Designing a small binder for a winged helix-turn-helix domain

The chemical problem at this site is how to cover a largely nonpolar surface that is interrupted by polar groups. The target, a winged helix-turn-helix domain-containing protein from Pseudomonadota, presents leucines, methionines and prolines alongside exposed backbone and amide side chains. A binder has to bury the former without leaving the latter short of hydrogen-bond partners. All structures and binding outcomes here are computed by a structure prediction model, and none is measured in an assay.

The target sequence: MPNASYQPSMALREHMLNGERVSLLEAMLLFGVQNPNAEFDRIKKDGFLIKSDRVPMAKILRRINEYAVCKPPEQLPIREIQMTEYWISR

The starting binder, a 92-residue minibinder: SFEKIYKRAKKRAKEMIKELKGGDEENYEIFLFILELALSVFEKIHEKRRKNGKAALSDEDYEKILIGALRYLFKHLENSEKRSLAFDLAEQ

Folding the sequences together gives this model.
């Protein structure tokens, strides 16, 4: 019986505390967090500062693909799509 | 296995694309790539955890994650359409 304790929110927090930037899509897919904004709120309540920036979706997809190693379609979206990445500020 | 979850998520993605104006094939390709990325991530990271006897998310949790990611992407595509329309009107 697994003694369960993979907790997606805690894994996400540990990743961000190591200085890594994360998008909502990465929080969901890489860490399994169903509601990343709720975890960000908990991090803020614990006294940390979360900063954010707008980035092209392609940047986020390439970062995920470092793990997935999938062949992207020949042309990713023609329209420019912006997403947000987040990190814990020092 | 994640194959059954993938098939249901793919059906949901097709429904979401029909709700976007124009049924854009390029938008569908983005959804499919997201699903492919997610499937690979789930197999390489999350399934490895399960096989090592550690707690893992249920299949239903993974499906909720996939659907949530598709909804997040849909919202971004929908907003892009609204911005493009507003830009066109401003140029008139």
């Amino acid at each position: 019986m697994p003694n369960a304790s993979y907790q997606p929110s805690m894994a996400l927090r540990e990743h961000m505390l190591n200085g890594e930037r994360v998008s909502l899509l990465e929080a969901m897919l890489l860490f399994g967090v169903q509601n990343p904004n709720a975890e960000f709120d908990r991090i803020k309540k614990d006294g940390f500062l979360i900063k954010s920036d707008r980035v092209p979706m392609a940047k986020i997809l390439r970062r995920i693909n470092e793990y997935a190693v999938c062949k992207p379609p020949e042309q990713l979206p023609i329209r420019e799509i912006q997403m947000t990445e987040y990190w814990i500020s020092r | 296995s994640f194959e059954k979850i993938y098939k249901r998520a793919k059906k949901r993605a097709k429904e979401m694309i029909k709700e976007l104006k124009g049924g854009d094939e390029e938008n569908y390709e983005i959804f499919l790539f997201i699903l492919e990325l997610a499937l690979s991530v789930f197999e390489k990271i999350h399934e490895k955890r399960r096989k090592n006897g550690k707690a893992a998310l249920s299949d239903e949790d993974y499906e909720k994650i996939l659907i949530g990611a598709l909804r997040y992407l849909f919202k971004h595509l929908e907003n892009s359409e609204k911005r493009s329309l507003a830009f066109d009107l401003a140029e008139q």

The binder meets the target mainly through its second and third helices and the loop between them. Each step makes several replacements in the incumbent, the best design so far, and compares the variant with it. Replaced residues always belong to the binder.

The first step is L57F/E81D. Leu57, in the loop, rests on target Pro8, while Glu81 has no lasting contact. On this prediction, the pair would make binding much weaker. Phe57 lies against target Tyr6 and Gly32, Asp81 stays free, and the binder shifts. The ring may not fit where leucine sat, although it is not tested alone.

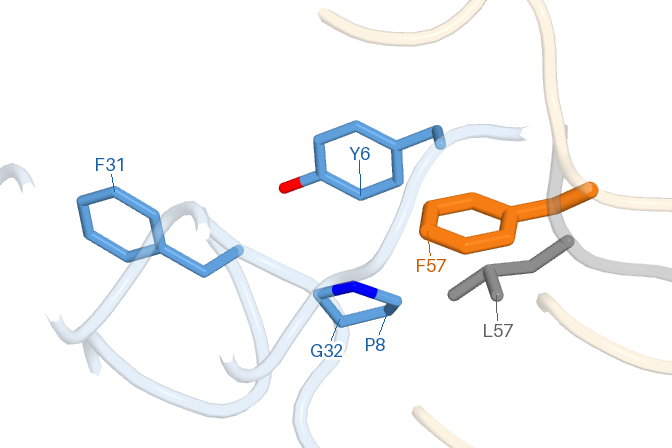
L57F near target Tyr6, Pro8, Phe31 and Gly32, with the old side chain gray, the new one orange and target residues blue. In every panel, a dashed line is a polar contact in that particular model; only those that persist from model to model count as bonds in the text.

Next comes A38G/V41F/L73Y. In the second helix, Ala38 touches target Leu29, and Val41 touches target Leu30 and Ala68. Leu73, in the third, grazes target Met57 and Met83. Versus the incumbent, the variant is predicted to bind far worse. It has no reliable placement, so new contacts cannot be read. Two added aromatic rings could crowd the interface.

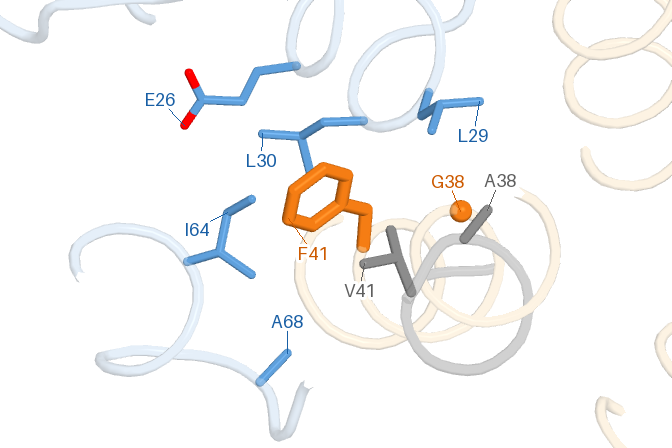
V41F and A38G with target Leu29, Leu30, Ile64 and Ala68.

In F33Y/L37Q/L57M, Phe33 starts among target Leu61, Cys70, Pro72, Pro73 and Leu76. Leu37 lies against target Ile64, Asn65, Ala68 and Cys70, and Leu57 against target Pro8. The combination is expected to weaken binding greatly, and no trustworthy complex emerges. A hydroxyl and an amide enter mostly nonpolar surroundings, where shedding water may cost more than they recover.

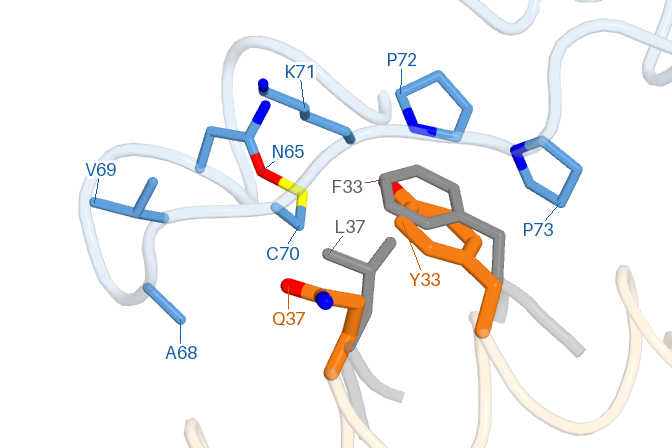
F33Y and L37Q with target Asn65, Ala68, Cys70, Pro72 and Pro73.

The step V41I/L77H alters Val41, on target Leu30 and Ala68, and Leu77, a third-helix residue on target Ile81. Once this variant is considered, binding is expected to fall far below the incumbent's. Its position on the target is uncertain. Isoleucine adds only one carbon, so the polar histidine in a hydrophobic contact is the likelier cause, though unproven.

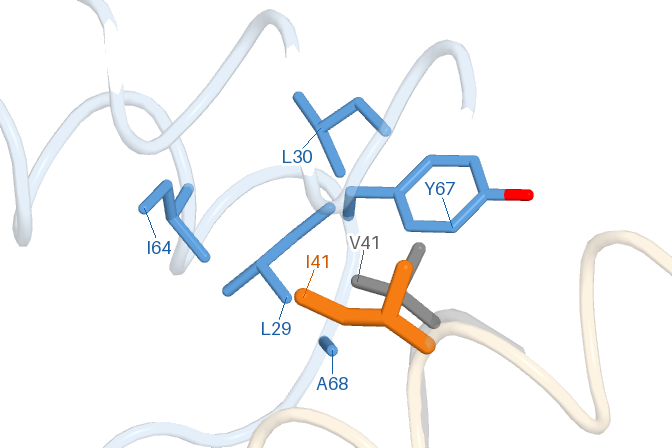
V41I with target Leu29, Leu30, Ile64, Tyr67 and Ala68.

With E36R/L57K/K64R, the old contacts are Glu36 on target Cys70, Leu57 on target Pro8 and Lys64 on target Gln34. Carrying these replacements, the binder is predicted to be much weaker than the incumbent. It moves, Arg36 finds no steady partner, Lys57 only brushes target Pro8, Gly32 and Gln34, and Arg64 scarcely reaches that glutamine. The added positive charge apparently buys nothing to offset the lost packing.

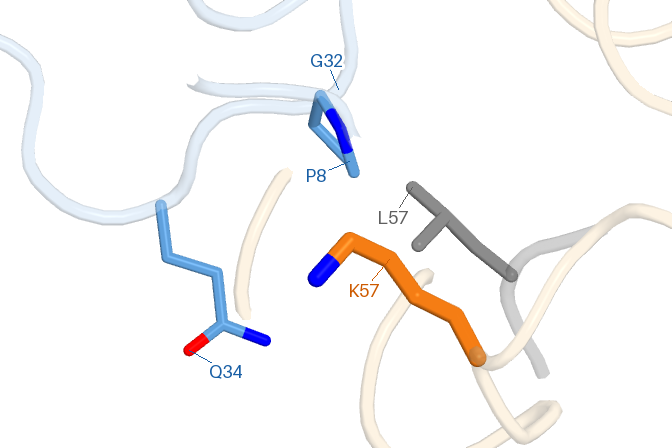
L57K with target Pro8, Gly32 and Gln34.

In E26A/A38L/L66N, only Ala38 has a steady partner beforehand, target Leu29. When the variant is modeled, the complex is strongly destabilized, and the binder's placement is unresolved. Leucine may be too large for the space at 38, or asparagine at 66 may disturb the binder's own helix.

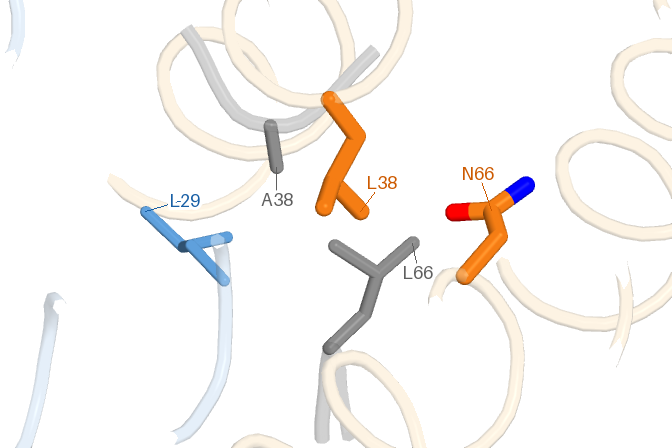
A38L and L66N, shown with target Leu29.

The pair E26R/L57A changes the unengaged Glu26 and trims Leu57, the partner of target Pro8. On this prediction, it would make binding weaker. In a shifted arrangement, Arg26 meets target Gln75 and forms a backbone hydrogen bond, while binder Ala57 and His46 touch target Tyr6. Binder Ile65 leaves target Met28. The new contacts seem not to repay the lost hydrophobic ones.

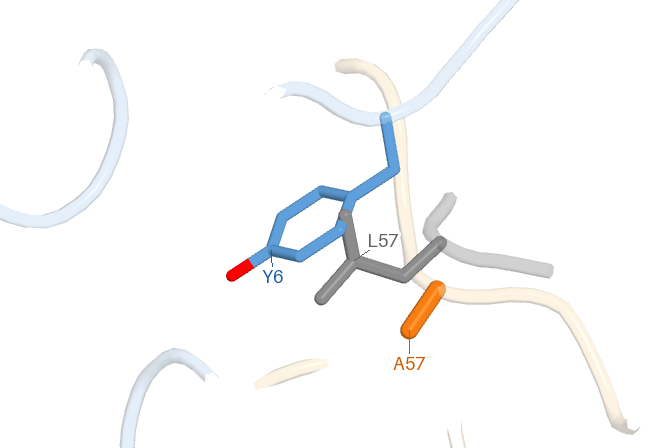
L57A near target Tyr6, with the old binder laid onto the new pose.

Next is F33V/H76D/L77Y. Phe33 sits by target Leu61 and the loop around Pro72, His76 covers target Ile81 and Met83, and Leu77 touches the same isoleucine. Versus the incumbent, predicted binding is far worse, with no dependable pose. Valine probably cannot cover what the ring did, and aspartate puts a charge against nonpolar side chains.

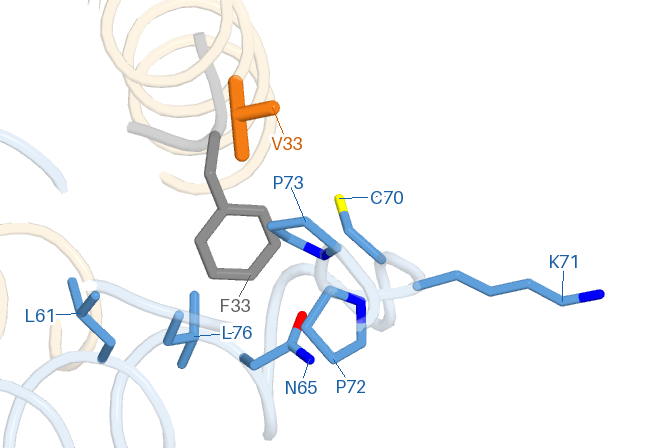
F33V with target Leu61, Cys70, Pro72, Pro73 and Leu76, the variant laid onto the earlier design's pose.

The step I34L/L37I/K44R acts along the second helix. Ile34 lightly touches target Leu25, Leu29 and Leu61, Leu37 sits by target Ile64 and Cys70, and Lys44 hydrogen-bonds to the backbone of target Ala68. The set is expected to weaken binding sharply, and the model cannot settle on a complex. Chemical character is preserved, so shape may be responsible: isoleucine at 37, for example, branches right beside the backbone.

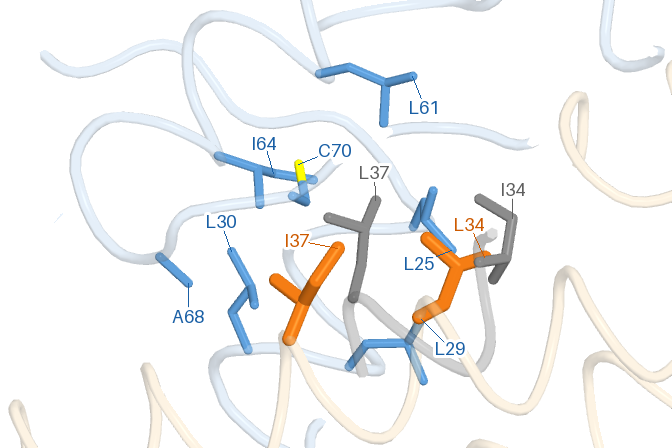
L37I and I34L with target Leu25, Leu29, Leu61, Ile64 and Cys70.

In D61L/A69Y/Y72W, all on the third helix, Asp61 begins hydrogen-bonded to target Gln34. Ala69 touches target Met28, and Tyr72 covers target Leu24, Met28 and Met83. With this variant, binding is expected to drop steeply relative to the incumbent. Tyr69 reaches target Leu25, Met28 and Leu29, but the binder shifts and neither Leu61 nor Trp72 holds a contact. Binder His76 loses target Met83, while binder His46 and Leu57 gain target Tyr6. The added bulk may lever the helix away. The starting design remains the incumbent.

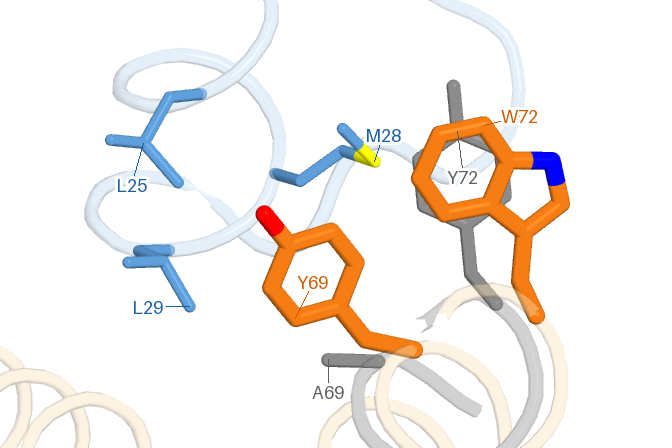
A69Y and Y72W with target Leu25, Met28 and Leu29, the old binder laid onto the new pose.

The pair L37M/A55K changes Leu37, against target Ile64, Asn65, Ala68 and Cys70, and the loop residue Ala55, which skims target Ser5 and Tyr6. Carrying both, the design is predicted to be a stronger binder, and it becomes the incumbent. Met37 keeps the old partners and adds target Leu61, Lys55 settles on target Ser5, and binder Ala69 gains target Leu29. Flexible, unbranched methionine plausibly fits this hollow better than leucine, isoleucine or glutamine, though the lysine may share the credit.

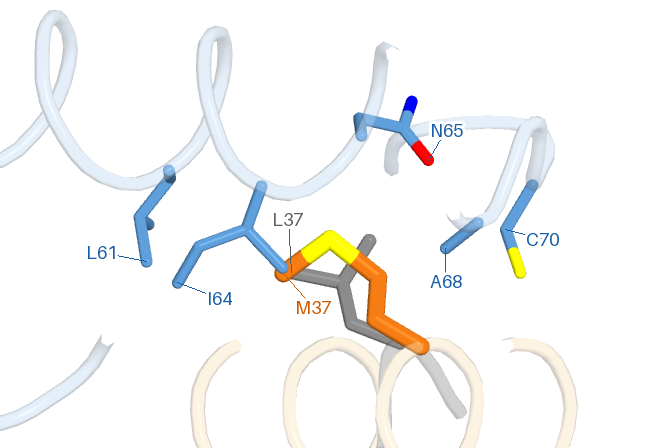
L37M with target Leu61, Ile64, Asn65, Ala68 and Cys70.

On that background comes E36M/Y72W/Q92F. Glu36 touches target Cys70, Tyr72 covers target Leu24, Leu25, Met28 and Met83, and the terminal Gln92 grazes target Arg62. In the model, the complex is greatly destabilized and has no credible geometry. Both variants containing Trp72 fare badly, suggesting that this site suits the smaller tyrosine, though neither isolates it.

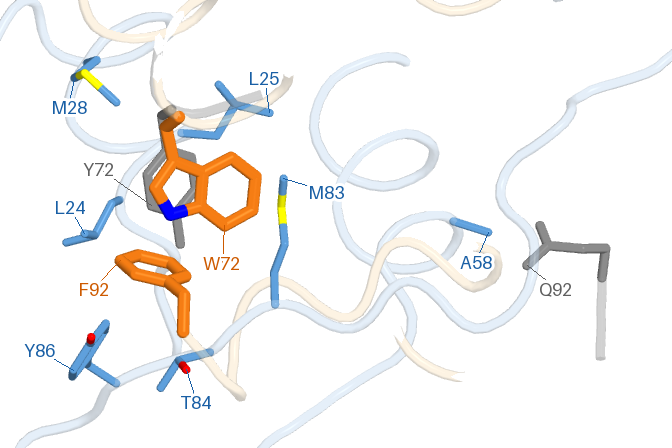
Y72W and Q92F with target Leu24, Met28, Met83 and Tyr86, the variant laid onto the earlier design's pose.

In V41I/I45R/S80H, Val41 starts against target Leu30, Tyr67 and Ala68. Ile45 only just reaches target Tyr67, as Ser80 does target Ile81. On this prediction, the replacements would make binding stronger, and all are carried forward. Ile41 adds target Leu29, Arg45 hydrogen-bonds to the backbone of target Leu30, and His80 bonds to the backbone of target Arg79 while resting on Ile81. Binder Leu57 loses target Gly32, and binder Ile65 loses target Gln34. Turning marginal contacts into hydrogen bonds probably helps. Since V41I is accommodated here, its earlier setback more likely reflects L77H or the different background.

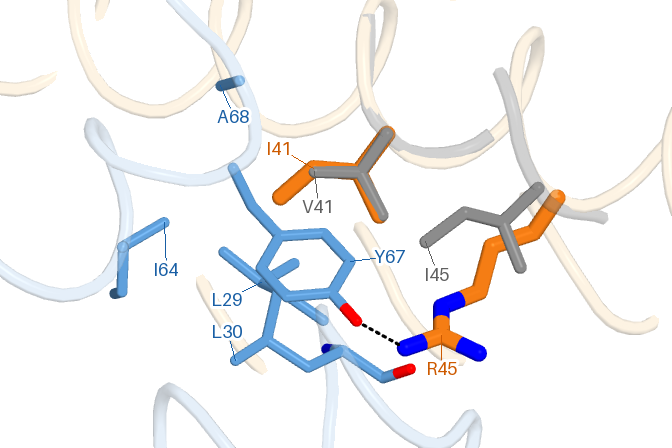
V41I and I45R with target Leu29, Leu30, Tyr67 and Ala68.

The step I30L/F33W/S40R starts from Ile30 on target Met57 and Pro77, Phe33 between target Leu61 and the proline-rich loop, and Ser40 bonded to the backbone of target Ala68. Versus the incumbent, the variant is predicted to bind about equally well, and it is not adopted. Leu30 makes only faint contact, Trp33 keeps most partners but loses target Cys70, and Arg40 picks up that cysteine while preserving the bond. Binder Ile65 regains target Gln34, but binder Glu26 loses a salt bridge to target Arg79 and binder Lys44 loses its backbone bond. Gains and losses appear to cancel.

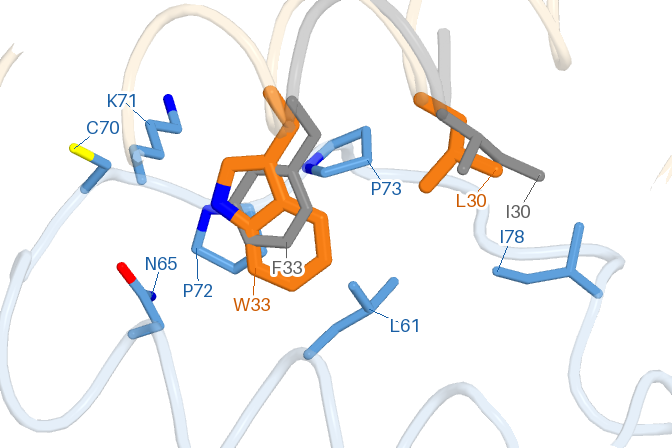
F33W and I30L with target Leu61, Asn65, Pro72, Pro73 and Ile78.

In A38G/K54I/I65V, Ala38 starts on target Leu29, the loop residue Lys54 is unengaged, and Ile65 lies on target Met28 and Gly32. The set is expected to improve binding, and it gives the new incumbent. Gly38 hardly touches target Leu29, Ile54 lies on target Ser5 and Tyr6, and Val65 meets target Gly32 and Gln34. Binder Lys55 now forms a backbone-to-backbone bond with target Tyr6, which binder Leu57 also touches, and binder Ile34 gains target Leu25. The salt bridge from binder Glu26 goes, as does the contact of binder Ile41 with target Leu29. Better anchoring of the loop may explain the gain. Glycine at 38 is tolerated here, so it need not have caused the earlier loss.

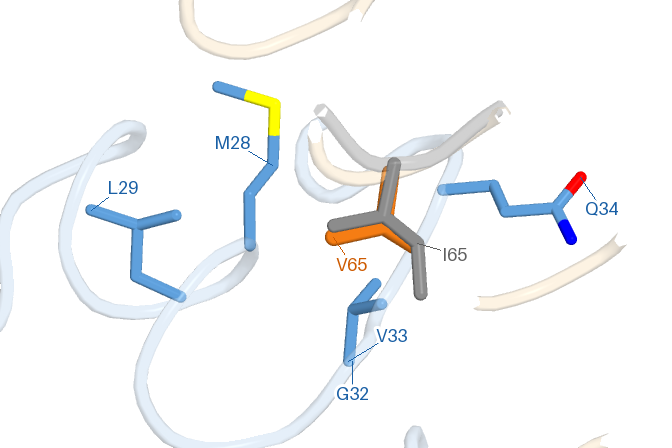
I65V with target Met28, Gly32 and Gln34.

With E26A/I30L/S40R, the old contacts are Glu26 on target Pro77, Ile30 on target Leu76 and the bond from Ser40 to target Ala68. Once this variant is considered, binding is expected to stay about level, so the incumbent stands. Ala26 keeps the proline, Leu30 moves to target Met57, and Arg40 bonds to the backbone of target Val69 and touches Cys70. Binder His80 gains a hydrogen bond to target Glu80, but binder Ile34 loses target Leu25 and Leu61, and binder Lys44 again loses its bond to target Ala68. Arg40 may displace the lysine, making this an exchange with no net benefit.

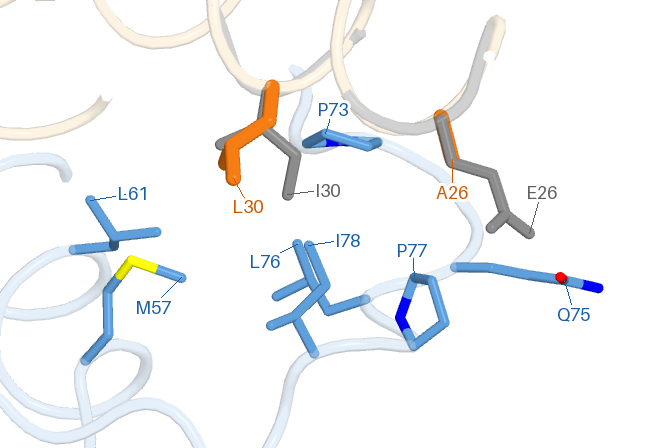
I30L and E26A with target Met57, Leu76 and Pro77.

The best design overall carries L37M/A38G/V41I/I45R/K54I/A55K/I65V/S80H. It is predicted to bind far better than the start, with a confidently modeled interface.

Its sequence: SFEKIYKRAKKRAKEMIKELKGGDEENYEIFLFILEMGLSIFEKRHEKRRKNGIKALSDEDYEKVLIGALRYLFKHLENHEKRSLAFDLAEQ

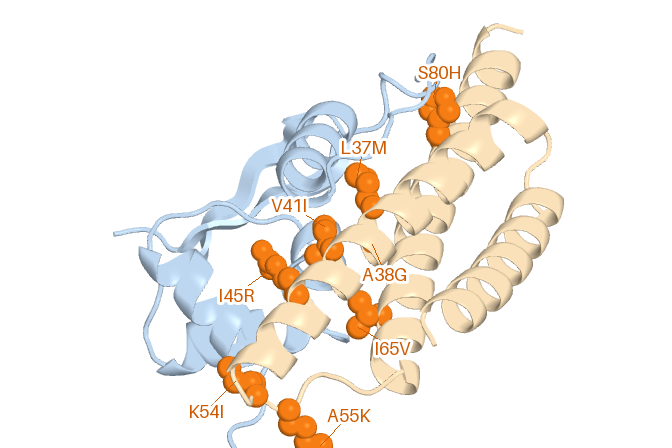
The final complex, with the target pale blue, the binder pale orange and side chains that differ from the start as orange spheres.

Because replacements always come in groups, individual preferences remain inferences. On the binder's second helix, the predictions favor phenylalanine or tryptophan at 33 against target Leu61 and the proline-rich loop, a flexible hydrophobe at 37 against target Ile64 and Cys70, a very small residue at 38, and a medium aliphatic one at 41 against target Leu30. Hydrogen-bond donors at 40, 44 and 45 serve the target backbone at Ala68, Tyr67 and Leu30.

In the binder's loop, they favor Ile54, Lys55 and Leu57 along the target's amino-terminal segment around Tyr6. On the third helix, they favor Asp61 bonded to target Gln34, compact residues at 65 and 69, Tyr72 over target Met28 and Met83, and His76, Leu77 and His80 around target Ile78 and Ile81. The changes to avoid are those that accompany predicted losses: polar groups at 33, 37 or 77, a small side chain at 33, a negative charge at 76, extra bulk at 38, 69 or 72, an aromatic ring at 41, and the replacements tried for Leu57.